# Side-chain replacements in a nanobody against a DUF1499 protein

The surface covered by the starting binder consists of one side of a helix, a neighbouring stretch of strand and the loop that follows it. It belongs to a bacterial DUF1499 domain-containing protein, and it mixes charged side chains with isoleucine, alanine and small polar residues. The binder is a nanobody (VHH) of 122 residues. All structures and binding effects described here are computed, and none has been measured.

Target sequence: MFNFSGTRPTNLGVKDGKLTACPGTPNCVNSQSSNNQFKIDPLPAVAISTLRKVIESMERTTIIEATDNYLYAEFKTPLMGYVDDVEFYLDPNENVLHVRSASRLGKSDLGLNRKRVEQIRAKLK

Starting nanobody: EVKLVESGGGLVQPGGSLRLSCAASGFTFSQVSMAWYRQTPGKQRDLVADIFISGNTFYGDSVKGRFTISRDNTKNTVYLQMNSLKPEDTAVYYCTAPGPYFSDGGHGGISWGQGTQVTVSS

Predicted structure:
Amino acid sequence: MFNFSGTRPTNLGVKDGKLTACPGTPNCVNSQSSNNQFKIDPLPAVAISTLRKVIESMERTTIIEATDNYLYAEFKTPLMGYVDDVEFYLDPNENVLHVRSASRLGKSDLGLNRKRVEQIRAKLK
Amino acid sequence: EVKLVESGGGLVQPGGSLRLSCAASGFTFSQVSMAWYRQTPGKQRDLVADIFISGNTFYGDSVKGRFTISRDNTKNTVYLQMNSLKPEDTAVYYCTAPGPYFSDGGHGGISWGQGTQVTVSS
Repeated sequence: MFNFSGTRPTNLGVKDGKLTACPGTPNCVNSQSSNNQFKIDPLPAVAISTLRKVIESMERTTIIEATDNYLYAEFKTPLMGYVDDVEFYLDPNENVLHVRSASRLGKSDLGLNRKRVEQIRAKLK
Repeated sequence: EVKLVESGGGLVQPGGSLRLSCAASGFTFSQVSMAWYRQTPGKQRDLVADIFISGNTFYGDSVKGRFTISRDNTKNTVYLQMNSLKPEDTAVYYCTAPGPYFSDGGHGGISWGQGTQVTVSS
């Protein structure tokens, strides 16, 4: 039996101020990555409550976890229903909102994870 | 089939308290995050509170410190204890569960109950 949603990862979250590194496939972006293939600019620092309203305004999203400095949401693609796992960390030391957006399954996302982060950036302005 | 049934709403004076309940069925309750939203006429639904699988909770800014969300996994029920109620809390309150856990092809959708009316008026 095939499941395009996959299994929710268990290794996500913030550890020592860092989101999980990208796994090497070209379907992940991470604002804390030093590798240009995965690197994306962090988002403006906003309260998690503000970020949540933006995420809830977007289609096919589910909030999985939220605290005062962290938010994890699933984004589901139309048609096939693949899931991207998107995490945000409000870093008090750098005063930015770090982001990781990664496809749960597959090896390529056709740029979707980067586009999604840029869509979110635009909505935070 | 997912079913969410809210109860416990009513008319209460300012400063009073109410406790809402939401009975849930049609999914493995302990593996699903639950939330309360509210809606006033002419406005969008606003987050009131979340309770996540981790046990962590998150509150909307206007209710933090006054409302408490909790769950009882043995009764498949989520609660909202509302204290120090204000006229601004008047709304229909909805219990919700996220879509991905329902394996129904409606991934990304939120399941909503029918709502329970809370009216805070003197």

Numbering is sequential along each chain and follows no antibody scheme. At the start, nanobody Y37, L47 and D50 surround R52 of the target helix. Nanobody F58 bridges helix and strand, while its F52 lies along target I63 to A66. Each candidate is made from, and compared with, the incumbent, meaning the best design so far.

## F to Q at position 58 and P to Q at position 100

With these two replacements, predicted affinity is far lower. In the incumbent, F58 of CDR2 rests against target I48, S49, R52, A66 and T67, whereas P100 of CDR3 only grazes target T62. The candidate cannot be placed reliably on the target. Exchanging a well-packed ring for a flexible, polar amide is a plausible cause, but the two effects are not separated. The starting design stays.

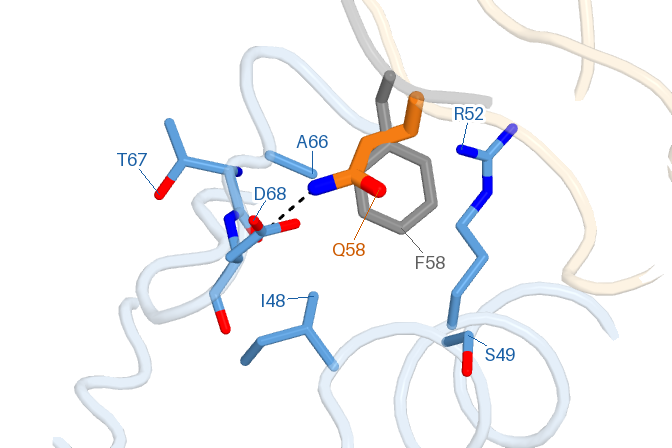
F to Q at position 58, with the old side chain gray, the new one orange, and target I48, S49, R52, A66, T67 and D68 blue. Throughout, dashed lines are the polar contacts of just the one model drawn; the text counts only contacts that most of the models share.

## D to E at position 50

This candidate is expected to be a stronger binder and becomes the incumbent. Both acids at this CDR2 position form a salt bridge with target R52, but the nanobody sits differently after the replacement. Glutamate is longer by a methylene group, which may let the charges pair while the surrounding residues settle more comfortably.

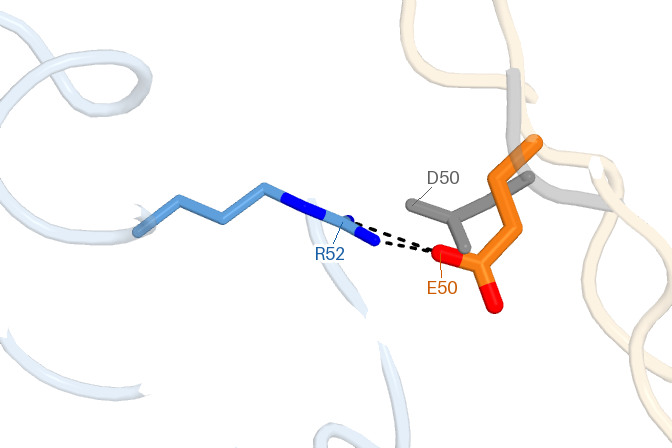
D to E at position 50, beside target R52.

## G to S at position 99

Predicted affinity falls steeply, and the incumbent is retained. G99 in CDR3 lightly brushes target T61 and T62, and with serine no dependable binding arrangement emerges. Glycine needs little room and allows unusual backbone angles, so the loop, as it sits in this incumbent, may not accommodate a side chain here.

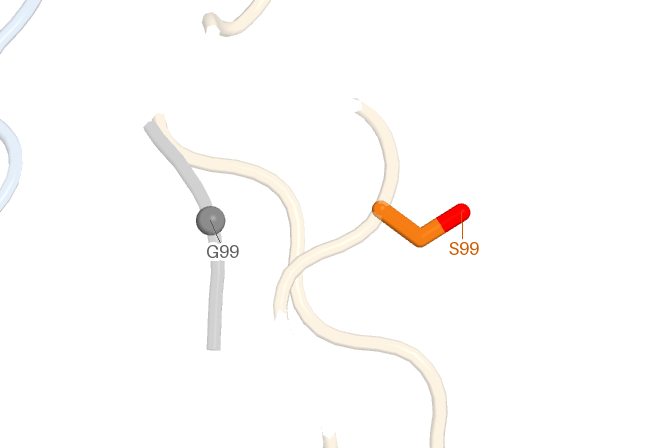
G to S at position 99, with the candidate laid onto the earlier design's pose.

## I to R at position 110

Arginine here gives higher predicted affinity and is carried forward with E50. Neither the old nor the new CDR3 residue keeps a steady contact with the target. The nanobody repositions, however, and its F102 comes to lie against target K76. The benefit is probably indirect, perhaps arising from a change in how the loop is held.

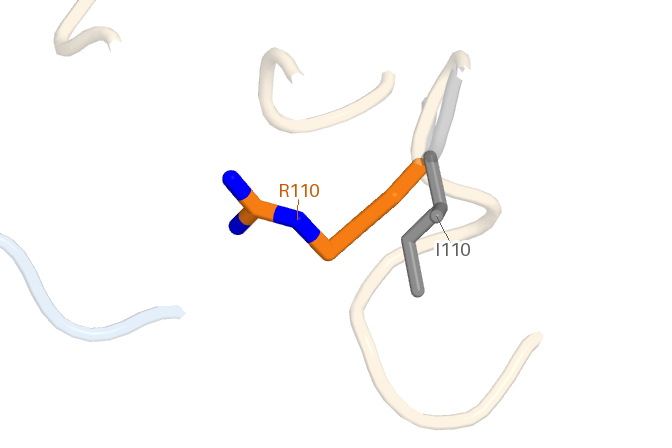
I to R at position 110, with no target residue near enough to draw.

## D to G at position 104

Predicted affinity is essentially unchanged, so the replacement is not kept. D104 in CDR3 has only a glancing contact with target R60, and glycine has no lasting one. The binding geometry moves, and nanobody F102 leaves target K76. Neither that packing nor the nearness of the opposite charges appears to contribute much.

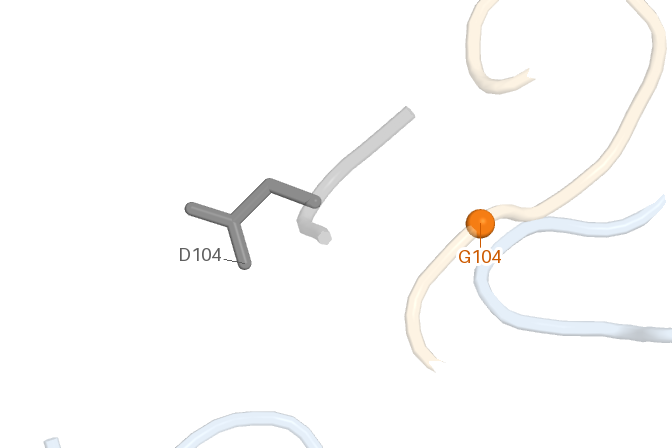
D to G at position 104, with the old binder laid onto the new pose.

## G to S at position 99, in the presence of R110

This time serine leaves predicted affinity about level, and the incumbent stands. Position 99 has no persistent target contact before or after, although nanobody P98 gains packing against target T62. The same replacement is very costly before R110 is introduced, which suggests that the repositioned loop has room for it.

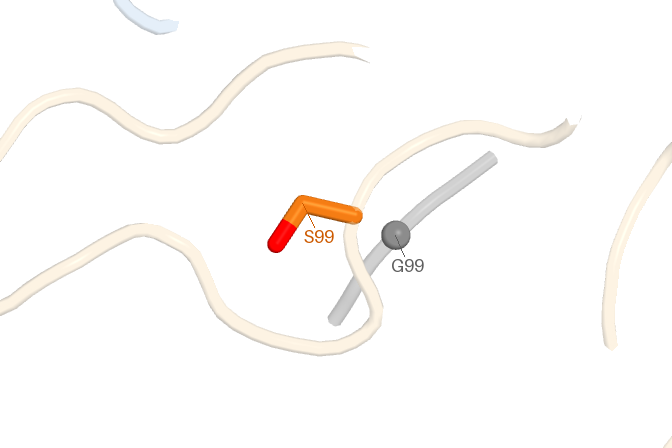
G to S at position 99, with no target residue within drawing range.

## G to S at position 99 and P to V at position 100

This pair is expected to make a far stronger binder, and both replacements enter the incumbent. S99 still has no steady target partner, but V100 sits against target T62, which proline does not engage. Nanobody P98 also meets T62, and nanobody H107 gains packing with target R60 and a hydrogen bond to target E74. The contact of nanobody F102 with target K76 disappears as the pose changes.

Since serine alone is neutral on the same incumbent, valine makes the difference, although it may need serine beside it. Its branched hydrocarbon side chain suits the methyl group of threonine, and removing proline's backbone constraint may help CDR3 approach the strand.

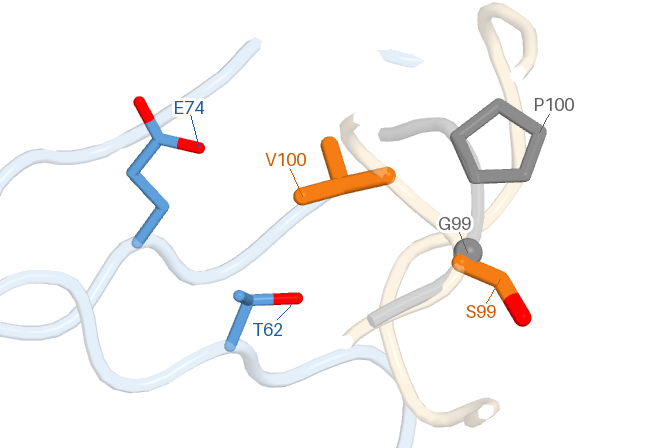
P to V at position 100 and G to S at position 99, with target T62 and E74.

## Y to F at position 101

The phenylalanine candidate has lower predicted affinity and is set aside. Y101 in CDR3 skims target R8 and I64, while F101 skims only R8. The larger change is at nanobody H107, which loses its packing with target R60 and E74 and its hydrogen bond to E74. The tyrosine hydroxyl may therefore support the loop shape that presents the histidine.

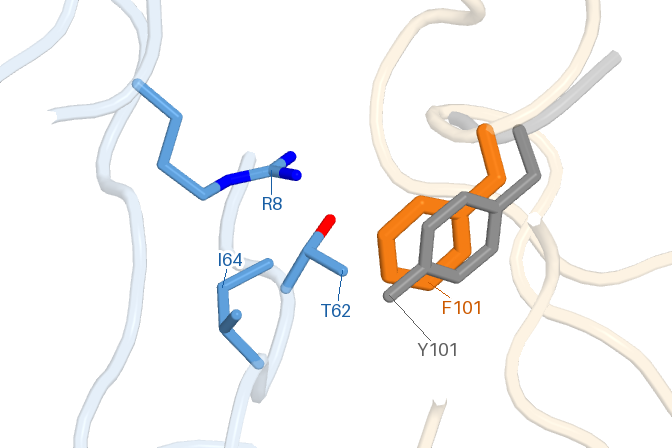
Y to F at position 101, near target R8, T62 and I64.

## H to S at position 107

A weaker binder is expected, so histidine stays. Its ring reaches from CDR3 to target R60, T61, T62, E74 and K76, and hydrogen-bonds to E74. Serine can also form hydrogen bonds but seems too short to span this patch, and it only just reaches R60. The backbone hydrogen bond between nanobody G108 and target T61 also goes, as does packing between nanobody N56 and target T67.

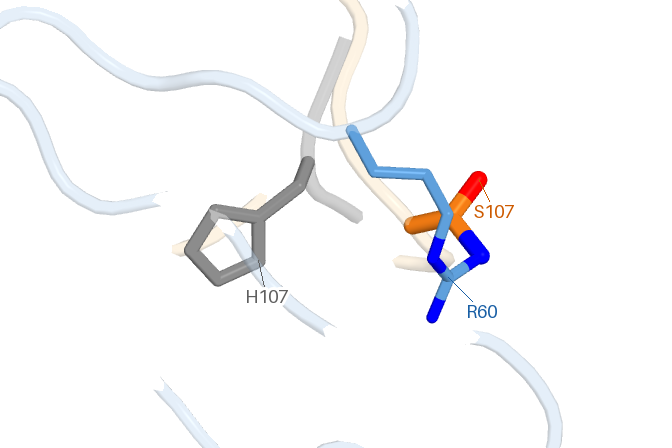
H to S at position 107 near target R60, with the old binder laid onto the new pose.

## V to N at position 100

Predicted affinity is much lower with asparagine, and valine is retained. Target T62 loses its packing with both position 100 and P98 of the nanobody. In the altered pose, nanobody Y37 gives up its hydrogen bond to target R52, and nanobody N56 leaves target T67. New contacts from nanobody F102 to target R60, T62 and E74 do not compensate. Asparagine is close to valine in size, so nonpolar character and shape probably matter here.

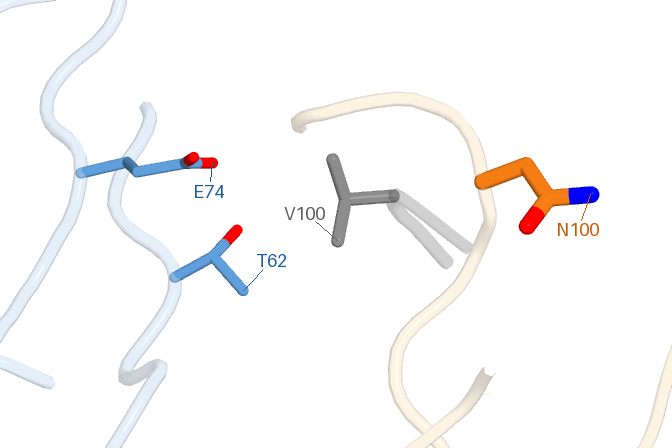
V to N at position 100, with target T62 and E74.

## N to D at position 56 and H to R at position 107

The candidate is expected to be a far weaker binder and is dropped. In the incumbent, N56 of CDR2 hydrogen-bonds to target E65 and lies against E65 and T67, while nanobody H107 occupies the patch around target E74. The candidate has no trustworthy pose from which to read new contacts. Aspartate would bring negative charge next to target E65, and arginine positive charge near target R60 and K76. Either repulsion could contribute, but neither replacement is tested alone.

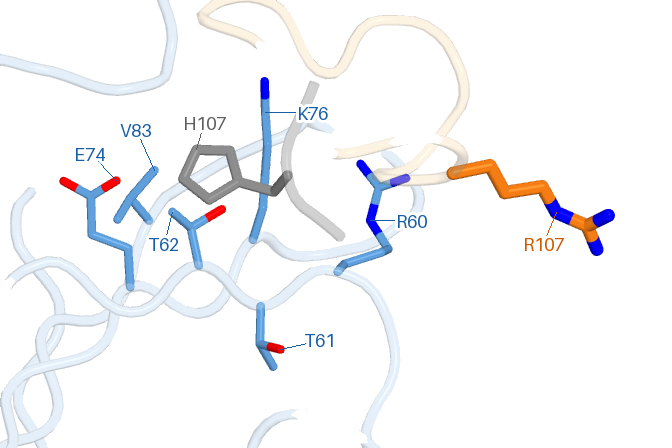
H to R at position 107, laid onto the earlier design's pose, with target R60, T61, T62, E74, K76 and V83.

## G to Y at position 108

Tyrosine lowers predicted affinity and is not adopted. G108 in CDR3 makes a backbone-to-backbone hydrogen bond with target T61, whereas Y108 leans on target R60 and K76. Nanobody H107 loses its packing with R60 and its hydrogen bond to target E74, and nanobody N56 parts from target T67. The added ring seems to compete with histidine for the same surface, displacing more useful interactions than it supplies.

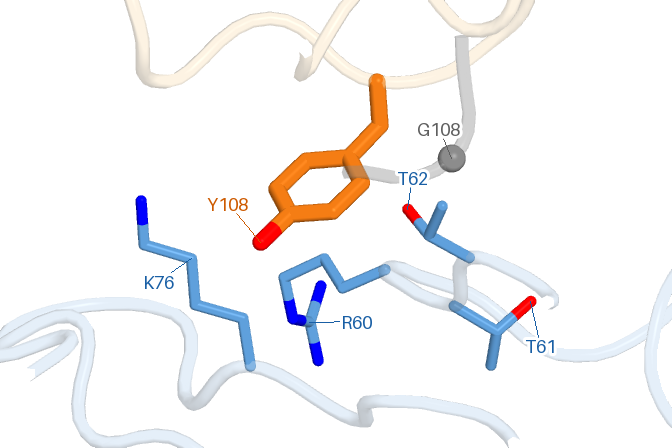
G to Y at position 108, with target R60, T61, T62 and K76.

## D to G at position 104 and H to S at position 107

Together these give lower predicted affinity, and neither is kept. Position 104 has no stable target contact in either form. S107 retains only marginal contact with target R60 and K76, and the backbone bond from nanobody G108 to target T61 is again lost. The result resembles that of S107 alone, suggesting that loss of histidine accounts for it.

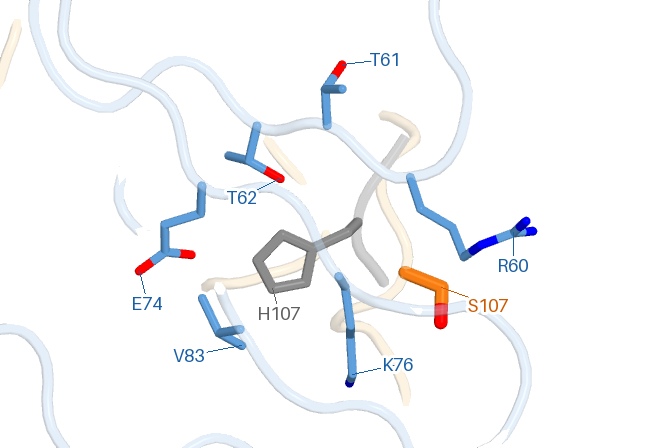
H to S at position 107, among target R60, T61, T62, E74, K76 and V83.

## T to F at position 57

The candidate and the incumbent are comparable in predicted affinity, so threonine remains. Although this CDR2 position lies between the interface residues N56 and F58, either side chain merely grazes target A66. The aromatic ring apparently finds no additional surface to cover.

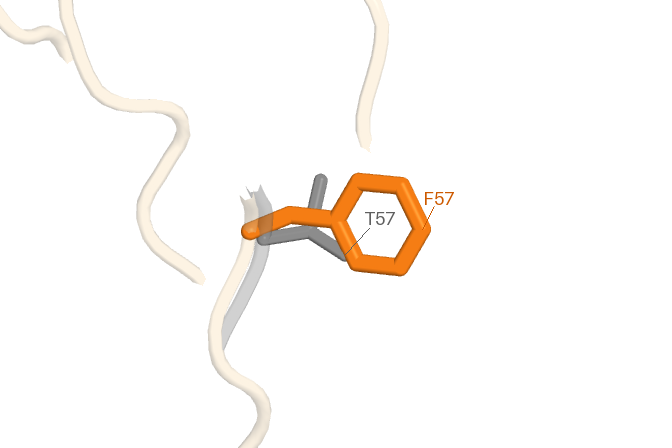
T to F at position 57, with no target residue close enough to show.

## V to G at position 100 and H to S at position 107

A much weaker binder is predicted, and the incumbent holds. Neither smaller residue keeps a steady target contact, so valine's packing against target T62 and histidine's spread across the adjoining patch both vanish. The nanobody shifts, and its G108 loses the backbone bond to target T61. The drop exceeds that for S107 alone, consistent with a contribution from valine itself.

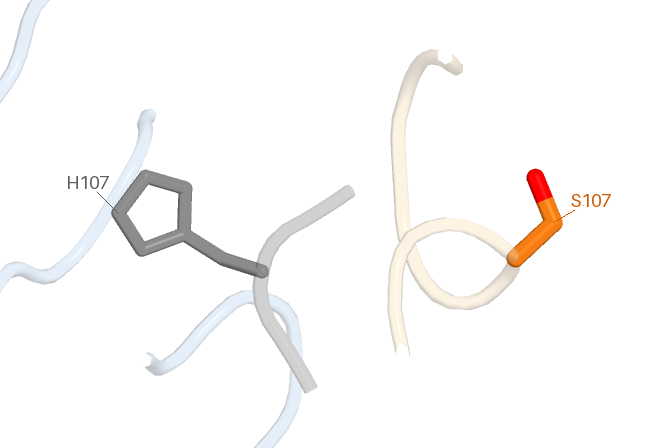
H to S at position 107, with the old binder superimposed on the new pose.

## The final design and what the target favors

The best design carries D to E at position 50, G to S at position 99, P to V at position 100 and I to R at position 110. Its predicted affinity is far higher than that of the start, and its interface is modelled with confidence.

Final nanobody: EVKLVESGGGLVQPGGSLRLSCAASGFTFSQVSMAWYRQTPGKQRDLVAEIFISGNTFYGDSVKGRFTISRDNTKNTVYLQMNSLKPEDTAVYYCTAPSVYFSDGGHGGRSWGQGTQVTVSS

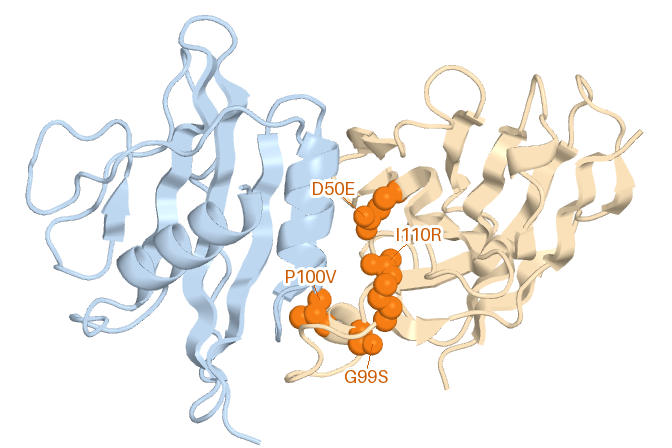
The whole final complex, with the target pale blue, the binder pale orange and side chains that differ from the start as orange spheres.

At the target helix, the predictions favor glutamate over aspartate at binder position 50, paired with target R52. The modelled interface also uses aromatic F52 and F58 for packing, and neutral S54 and N56 for hydrogen bonds to target E65. From the framework, Y37, L47 and D61 meet the helix, and K64 pairs with target D68. These retained residues are not varied singly, so their individual worth is inferred mainly from contacts.

In CDR3, the predictions favor a compact nonpolar valine at 100 against target T62, histidine at 107 reaching target E74, and glycine at 108 bonding to the backbone of target T61. Binder Y101 and R110 seem to help indirectly, the latter despite ending up near the like charge of target R52. Tolerance of serine at 99 depends on the rest of the loop, while the replacements tried at 57 and 104 matter little. The predictions disfavor asparagine at 100, a short side chain at 107 and bulk at 108. Less certainly, because the evidence comes from paired replacements, they also argue against losing the ring at 58 or placing an acid at 56 or arginine at 107.